The target was the haloacid dehalogenase from Lentzea.

Target sequence: MIKAVLFDFAGTLFGRPASRWLSPPHLSVLRAPAPYVARMNAAERAVWEARDLTPLANRSAYWTLFRLAGLTMPDSLFQRLHDPAFWLPYPDAAEALRVARPLKIGVLSNISWDIRSVFSRESLAVDAFALSFEIGVSKPSRRAFEAACVRLDVDPSECLYVGDDPVSDGAAVAAGLQFAQISTAPVGRREPVLLEALASHGIG

Starting nanobody, numbered sequentially along the chain: EVKLVESGGGLVQPGGSLRLSCAASGSTLIFRAMGWYRQTPGKQRDLVADISSRGLTLYGDSVKGRFTISRDNTKNTVYLQMNSLKPEDTAVYYCYGILGRGKEYWGQGTQVTVSS

In silico complex, binder last:
Amino acid sequence: MIKAVLFDFAGTLFGRPASRWLSPPHLSVLRAPAPYVARMNAAERAVWEARDLTPLANRSAYWTLFRLAGLTMPDSLFQRLHDPAFWLPYPDAAEALRVARPLKIGVLSNISWDIRSVFSRESLAVDAFALSFEIGVSKPSRRAFEAACVRLDVDPSECLYVGDDPVSDGAAVAAGLQFAQISTAPVGRREPVLLEALASHGIG
Amino acid sequence: EVKLVESGGGLVQPGGSLRLSCAASGSTLIFRAMGWYRQTPGKQRDLVADISSRGLTLYGDSVKGRFTISRDNTKNTVYLQMNSLKPEDTAVYYCYGILGRGKEYWGQGTQVTVSS
């Protein structure tokens, strides 16, 4: 029996604007980083994999990513990557949280900064956050899902994870959670998929 | 007003033990989860241990097997038994708790110093 819903942040509840919020070359790299990540050496790749565990690793990882793409990363650009103003709620986020409210609601995110301000700005309340830079682990580690479940006071088998990243599928299920995968796109271009995902697991 | 107050910190030799306590006041409600973070100056907080009201636990990798978290729901109190202490365990230890509706509370911290 599901007693809690755990949502991803990026691409699930909140997304980037469809408008140009960075220069086009930088946006292109952010939207398709894989070719540049593939060129990272072992040390650079280790920092990339840890990019959401500390602010220092995050800065170093993105500096390397843009450098490999032939781009600079001035401080103002890096600050914009973490600016709450450039995170917008998907149109179905508020309703999804309202429909799920009889259950406990959590957010599990690989993120290097405190996203709670984005939720308070939108008057969106959740029962707990499990943020990788605070808990010291990130998805796909089983420990990330377990930390969220402890904070919600539920067993993993009582928790539904909702997210857009296919890597999370194996990690959520392997950690004992149920999983509802959704599609994602920039805000304004994603279909309102959250209510259907919840309904397919008997929520709403 | 809900407050979390830590106690039990201090100076201890390597290999020694300490027991931290954190008592909540100002609430008759049981905290859904309580736990401990630690912080060395200039660094981010590290999760040490969490425990839910039903006794679900999680430990940080560096303390697993050496530290034990427990709680007494009737006293709204969480404990951290720290054994086999190492110099790298030196930090300010912060109590934290989640009350219903996701309200988070933090203590002011207690210093633990492991040094010969």
């Amino acid at each position: 029996m599901i007693k809690a819903v755990l949502f991803d942040f990026a691409g699930t509840l909140f997304g980037r604007p469809a408008s140009r919020w960075l220069s086009p070359p930088h946006l292109s790299v952010l939207r398709a980083p894989a070719p540049y990540v593939a060129r990272m050496n072992a040390a650079e790749r280790a920092v990339w994999e840890a990019r959401d565990l500390t602010p220092l690793a995050n800065r170093s990882a993105y500096w390397t990513l843009f450098r490999l793409a032939g781009l600079t990363m001035p401080d103002s650009l890096f600050q914009r990557l973490h600016d709450p103003a450039f995170w917008l709620p998907y149109p179905d986020a508020a309703e999804a949280l309202r429909v799920a409210r009889p259950l406990k609601i959590g957010v599990l995110s690989n993120i290097s900064w405190d996203i709670r301000s984005v939720f308070s700005r939108e008057s969106l309340a959740v029962d707990a956050f499990a943020l990788s830079f605070e808990i010291g682990v990130s998805k796909p580690s089983r420990r990330a899902f377990e930390a969220a479940c402890v904070r919600l006071d539920v067993d993993p088998s009582e928790c539904l994870y909702v997210g857009d990243d296919p890597v999370s599928d194996g990690a959520a299920v392997a950690a004992g959670l149920q999983f509802a995968q959704i599609s994602t796109a920039p805000v304004g271009r994603r279909e309102p998929v959250l209510l259907e995902a919840l309904a397919s697991h008997g929520i709403g | 007003e809900v407050k979390l107050v830590e106690s039990g910190g201090g100076l201890v030799q390597p290999g020694g033990s300490l027991r931290l306590s954190c008592a909540a006041s100002g609430s008759t409600l049981i905290f859904r989860a309580m736990g401990w973070y630690r912080q060395t100056p200039g660094k981010q907080r590290d999760l040490v241990a969490d425990i839910s009201s039903r006794g679900l636990t999680l430990y940080g990798d560096s303390v697993k097997g050496r530290f034990t978290i427990s709680r007494d729901n009737t006293k709204n109190t969480v404990y951290l038994q720290m054994n086999s202490l190492k110099p790298e365990d030196t930090a300010v230890y912060y109590c934290y708790g989640i009350l219903g509706r996701g309200k988070e509370y933090w203590g002011q911290g207690t210093q633990v110093t492991v040094s010969s």

All structures and binding effects described here were computed, and none was measured.

## Trial 1: D50→W

Relative to the starting design, D50→W in CDR2 made the nanobody a far poorer predicted binder. The aspartate had rested against target V150 and formed a salt bridge with target R151, whereas the variant could not be placed reliably on the target. Tryptophan removed the negative charge and added considerable bulk, and either change could have disrupted the site around R151. The starting design remained the current lead.

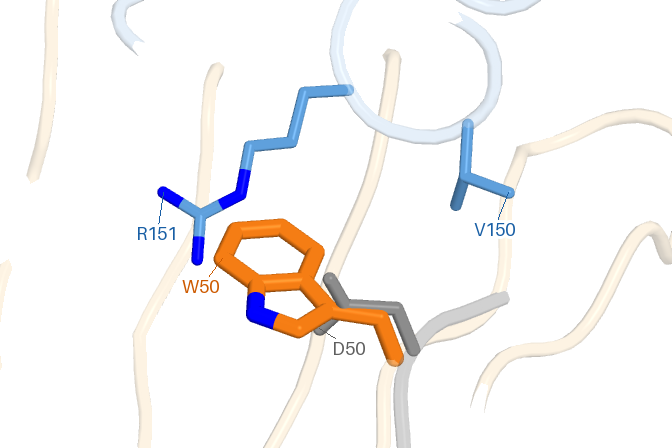
Binder D50→W beside target V150 and R151, with the old side chain in gray, the new one in orange and target residues in blue. Throughout, dashed lines are the polar contacts of just the one model drawn; some don't hold up in repeat predictions, and the text doesn't count them.

## Trial 2: I98→F

I98→F in CDR3 gave a much worse binder in the prediction. The isoleucine had lain against target R151, and with phenylalanine no dependable binding mode emerged. Both side chains are hydrophobic, so the likely problem was the size or shape of the rigid ring. The mutation was dropped.

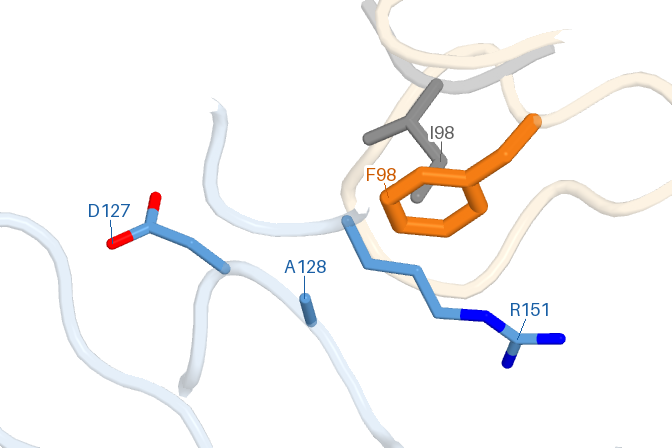
Binder I98→F with target D127, A128 and R151.

## Trial 3: L56→F

The L56→F variant, altered in CDR2, was predicted to bind tighter than the current lead. Leucine had touched only target V154, while phenylalanine spread across D153, V154 and D155. The broader contact may have outweighed the loss of a salt bridge between binder R54 and target D153. This variant became the current lead.

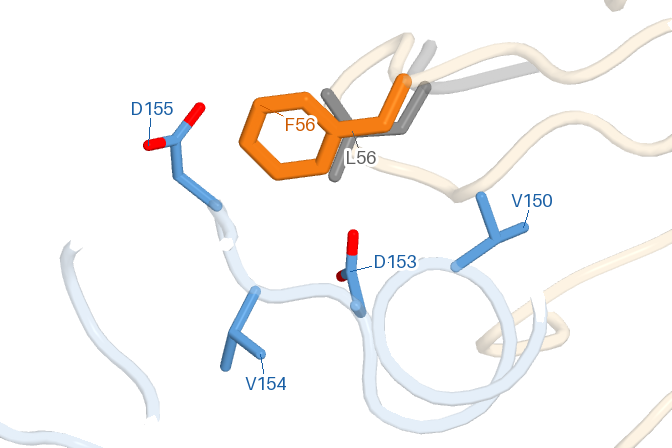
Binder L56→F with target V150, D153, V154 and D155.

## Trial 4: S52→P and S53→Q

With S52→P and S53→Q in CDR2, the modelled grip on the target was far looser than before. Both serines had hydrogen-bonded to target D153, and S52 also sat against V150. The variant's position was uncertain. Proline has no hydroxyl and constrains the backbone, while glutamine may be too long to replace a short serine bond. Their effects could not be separated, and neither was kept.

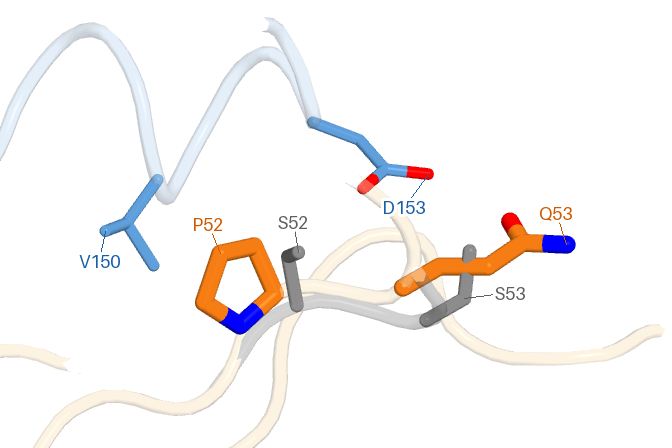
Binder S52→P and S53→Q, overlaid on the lead's pose, with target V150 and D153.

## Trial 5: F56→W

Relative to the current lead, F56→W made the nanobody a poorer predicted binder. Tryptophan covered the same target residues, D153, V154 and D155. Elsewhere, binder Q44 gained contacts with target L53 and F133, but binder R32 and G102 lost their hydrogen bonds to the backbone of target D127. The larger ring may have shifted the binder without reaching any new partner itself. F56 stayed.

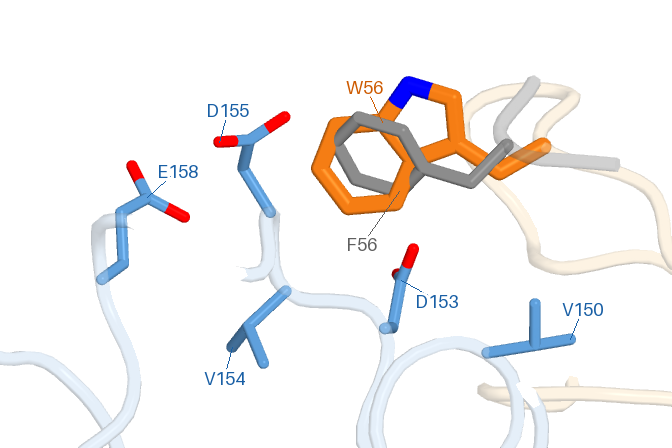
Binder F56→W with target V150, D153, V154, D155 and E158.

## Trial 6: R54→Q

R54→Q in CDR2 produced a far worse predicted binder. The arginine had lain against target D153, shared hydrogen bonds with it and formed a salt bridge with E158, although it also sat near the positive K3. No trustworthy complex was obtained with glutamine. A shorter, neutral side chain was probably a poor match for this acidic patch, and R54 was retained.

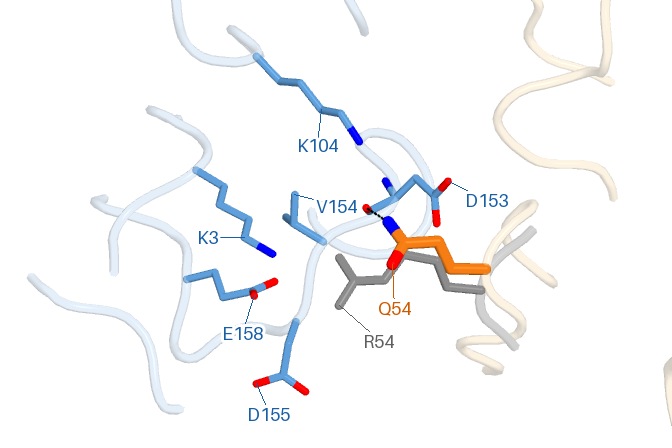
Binder R54→Q with target K3, D153, D155 and E158.

## Trial 7: S52→G and R54→K

The variant carrying S52→G and R54→K was expected to bind much more weakly than the current lead. It had no well-defined placement. Glycine removed the hydroxyl that had bonded to target D153. Lysine kept the charge facing target E158 but lacked arginine's flat, multi-donor head. Charge at position 54 was not enough in this pairing, though the glycine could have been responsible. Both were discarded.

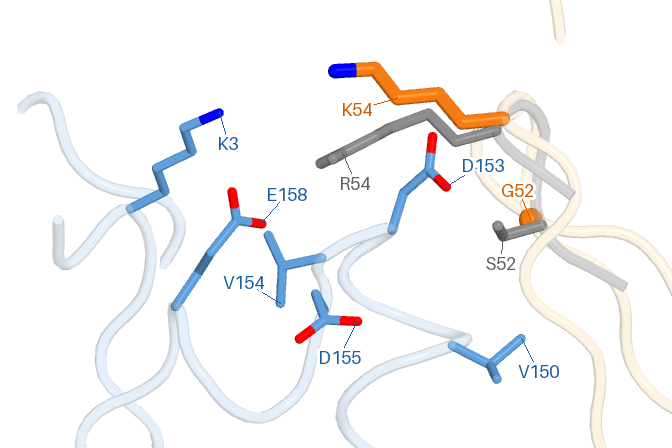
Binder S52→G and R54→K with target V150, D153, D155 and E158.

## Trial 8: F56→Y

The F56→Y variant's computed grip was looser than the current lead's. Tyrosine met target D153, V154 and D155 just as phenylalanine had, so the contacts did not explain the decline. One possibility is that the added hydroxyl lost some hydration without finding a partner. Phenylalanine was kept.

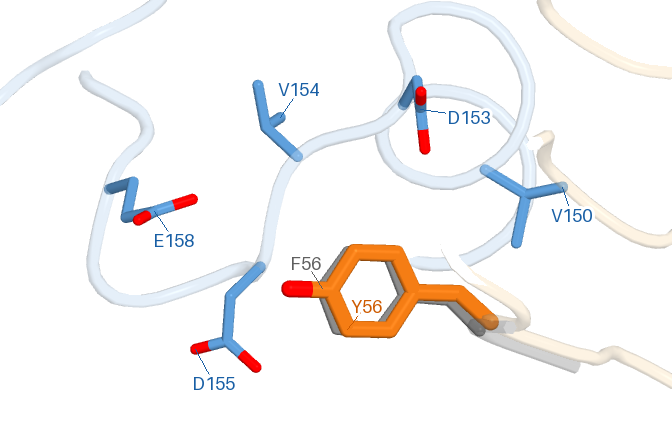
Binder F56→Y with target V150, D153, V154 and D155.

## Trial 9: R32→I

Compared with the current lead, R32→I in CDR1 made the nanobody a far better predicted binder. Arginine had hydrogen-bonded to the backbone of target D127 and touched R151, L152 and D153, but it had also placed a positive charge near target K104. Isoleucine kept the contacts with L152 and D153 and carried no charge.

Elsewhere, binder Y96 gained a hydrogen bond to target R151, binder I98 reached target A128, and binder Q44 bonded to the backbone of target L53. Binder D50 lost its contact with target V150, and binder G102 its backbone bond to target D127. Relief of charge repulsion and a hydrophobic partner for L152 plausibly outweighed the losses. The variant became the current lead.

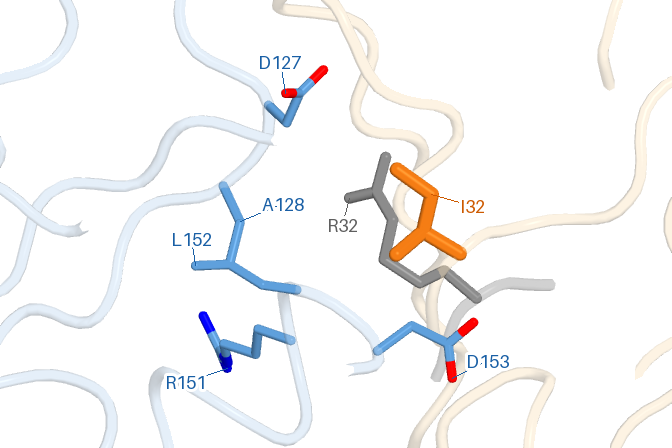
Binder R32→I with target D127, R151, L152 and D153.

## Trial 10: I32→M and L58→F

I32→M in CDR1 with L58→F in CDR2 yielded a better binder in the model. Methionine stayed against target L152 and exchanged the D153 contact for one with D127. At position 58, leucine had touched only target A147, whereas phenylalanine also reached V137 and R143. A flexible nonpolar chain and a wider ring may each have fitted better, but neither was tested alone. Both were carried into the current lead.

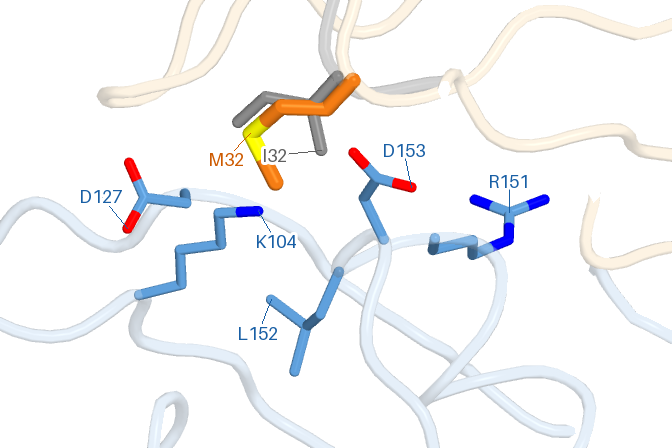
Binder I32→M with target K104, D127, L152 and D153.

## Trial 11: R54→Y

The R54→Y variant was predicted to bind far more weakly than the current lead. Arginine had been engaging target D153 and E158, and the tyrosine variant could not be docked convincingly. Like glutamine, tyrosine can form hydrogen bonds but not the salt bridge to E158, which suggested that this charge pairing mattered. R54 stayed.

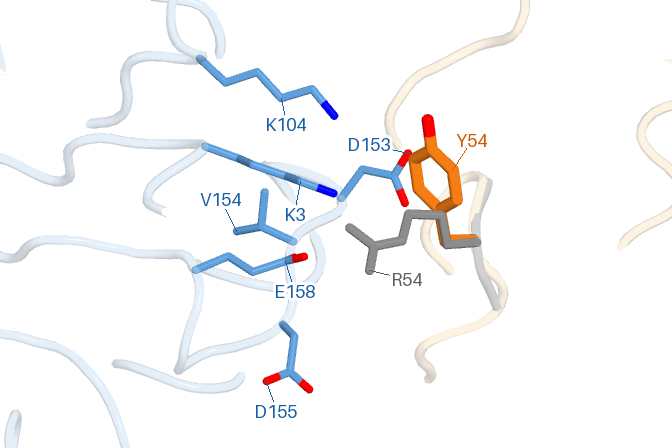
Binder R54→Y, overlaid on the lead's pose, with target K3, D153, D155 and E158.

## Trial 12: S52→R and R101→G

After S52→R in CDR2 and R101→G in CDR3, the predicted grip was much looser than before. S52 had fitted against target V150 and bonded to D153. Binder R101 had made a backbone hydrogen bond to target D127 while lying against the target's own R101, a like charge. The variant's binding mode was unresolved. Any relief of that repulsion may have been overwhelmed by crowding at position 52 or by a more flexible CDR3. Neither mutation was adopted.

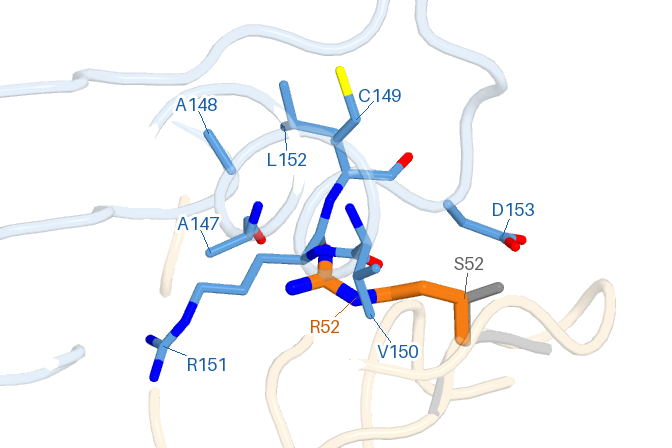
Binder S52→R, overlaid on the lead's pose, with target V150, R151 and D153.

## Trial 13: F56→Y and F58→Y

Relative to the current lead, F56→Y with F58→Y made the nanobody a far poorer predicted binder. The phenylalanines had covered target D153 to D155 and target V137, R143 and A147, respectively. With a hydroxyl on each ring, no reliable complex emerged. F56→Y alone had weakened an earlier lead in the model, so F58→Y may have added to the penalty, but it was not isolated. Both phenylalanines remained.

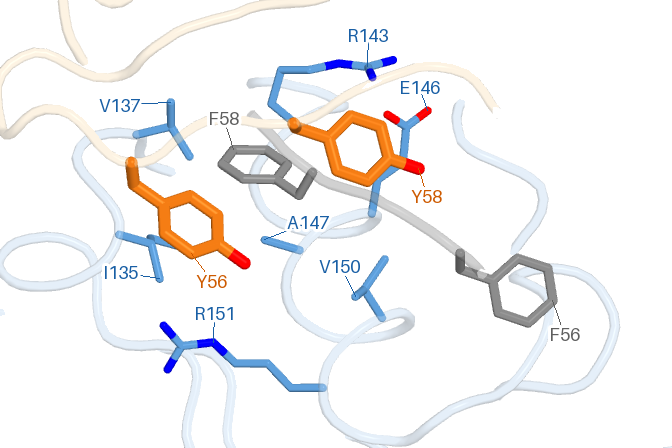
Binder F56→Y and F58→Y with target V137, R143, A147 and V150.

## Trial 14: F56→L

F56→L brought essentially no change in predicted binding. Leucine touched only target V154, giving up D153 and D155, and binder F58 lost its contact with target V137. The contacts did not explain why this cost so little. Phenylalanine's advantage in trial 3 apparently depended on the surrounding residues, since positions 32 and 58 had changed in the meantime. The current lead kept F56.

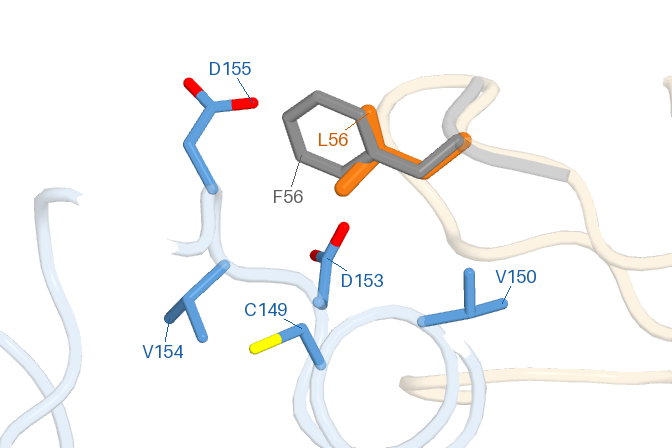
Binder F56→L with target V150, D153, V154 and D155.

## Trial 15: R54→S and F56→M

The variant with R54→S and F56→M was computed to bind far more weakly than the current lead. Its location on the target was uncertain. Serine could not reproduce the salt bridge to target E158, and methionine replaced the ring lying over target D153 to D155. Earlier results made the loss of arginine the likelier cause, although methionine was not tested separately. Both were rejected.

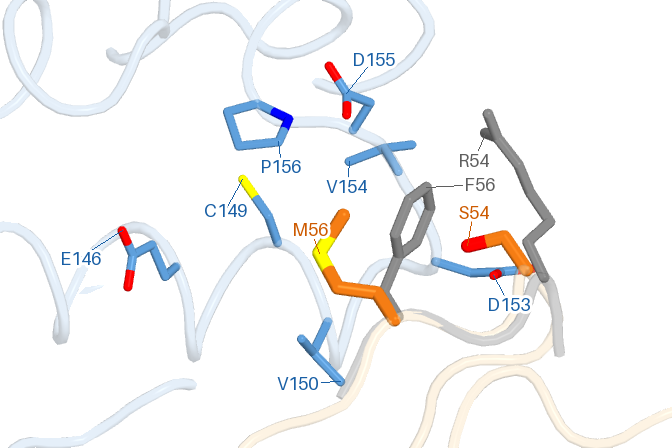
Binder R54→S and F56→M, overlaid on the lead's pose, with target V150, D153, V154 and D155.

## Trial 16: I51→T and S52→G

With I51→T and S52→G in CDR2, the expected grip was far looser than before. I51 had only grazed target V150, while S52 had contacted it and hydrogen-bonded to D153. The model found no dependable arrangement for the variant. Losing the serine's bond could account for this, as could a more polar residue at 51 unsettling the loop. The current lead was unchanged.

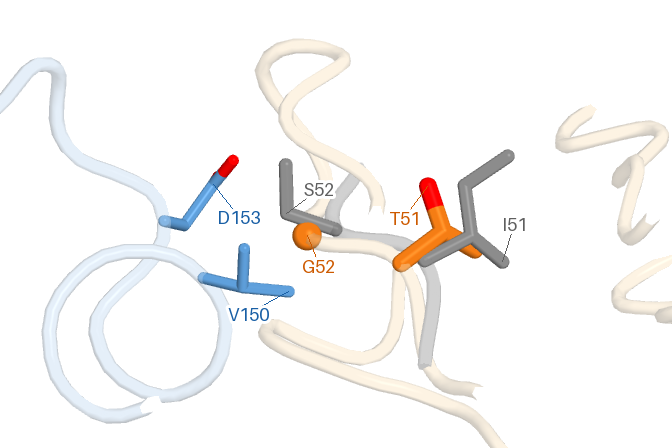
Binder I51→T and S52→G, overlaid on the lead's pose, with target V150 and D153.

## Trial 17: I51→N and Y96→W

Against the current lead, I51→N in CDR2 with Y96→W in CDR3 made the nanobody a much poorer predicted binder. I51 had made only marginal contact with target V150, but Y96 had both lain against target R151 and hydrogen-bonded to it. The variant could not be positioned with any certainty. Tryptophan is bulkier and lacks the hydroxyl, while asparagine may have weakened the hydrophobic support of CDR2. The effects were not separable, and neither mutation was kept.

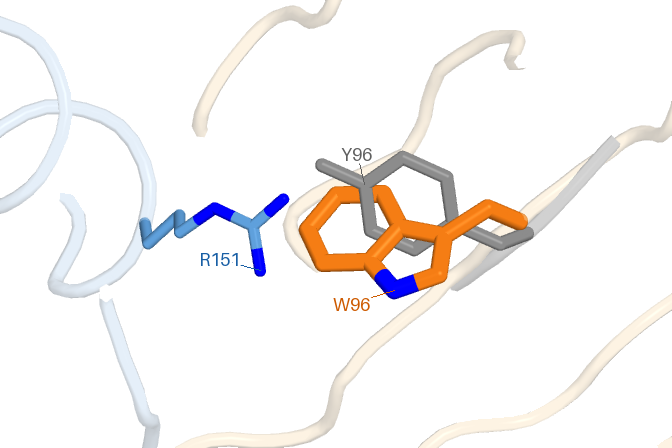
Binder Y96→W, overlaid on the lead's pose, with target R151.

## Final design and what the predictions favor

The best design came from trial 10 and differed from the start by R32→M, L56→F and L58→F. It was predicted to bind far better than the starting nanobody, and its interface was modelled with confidence.

Final sequence: EVKLVESGGGLVQPGGSLRLSCAASGSTLIFMAMGWYRQTPGKQRDLVADISSRGFTFYGDSVKGRFTISRDNTKNTVYLQMNSLKPEDTAVYYCYGILGRGKEYWGQGTQVTVSS

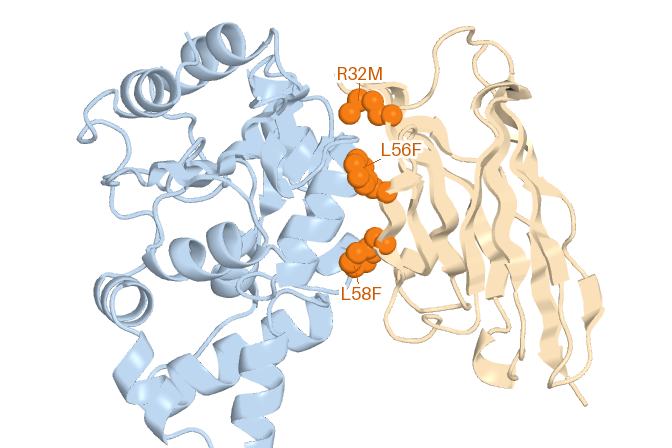
The final complex, with the target in pale blue, the binder in pale orange and side chains that differ from the start as orange spheres.

The predictions favored a binder built around target R151 and D153. R151 took a salt bridge from binder D50, hydrogen bonds from Y37 and Y96, and nonpolar contact from A33 and I98. D153 was held by the small hydroxyl side chains of binder S52 and S53 and by R54, which also paired with target E158. Further salt bridges, never varied, joined binder D61 to target R143 and binder E104 to target R116.

The predicted gains came from hydrophobic residues around this polar core. Binder position 32 favored an uncharged isoleucine or methionine against target L152. Position 56 favored phenylalanine over target V154, with leucine equivalent in the final background. Phenylalanine at 58 suited target V137, R143 and A147, although it was only introduced together with M32.

The predictions argued against arginine at 32 near target K104, bulky rings at 50 or 98, tyrosine or tryptophan at 56, and replacing R54. Every variant that altered I51, S52, S53 or Y96 also fared much worse in the model, but each carried a second mutation, so the case for preserving those residues individually was less certain.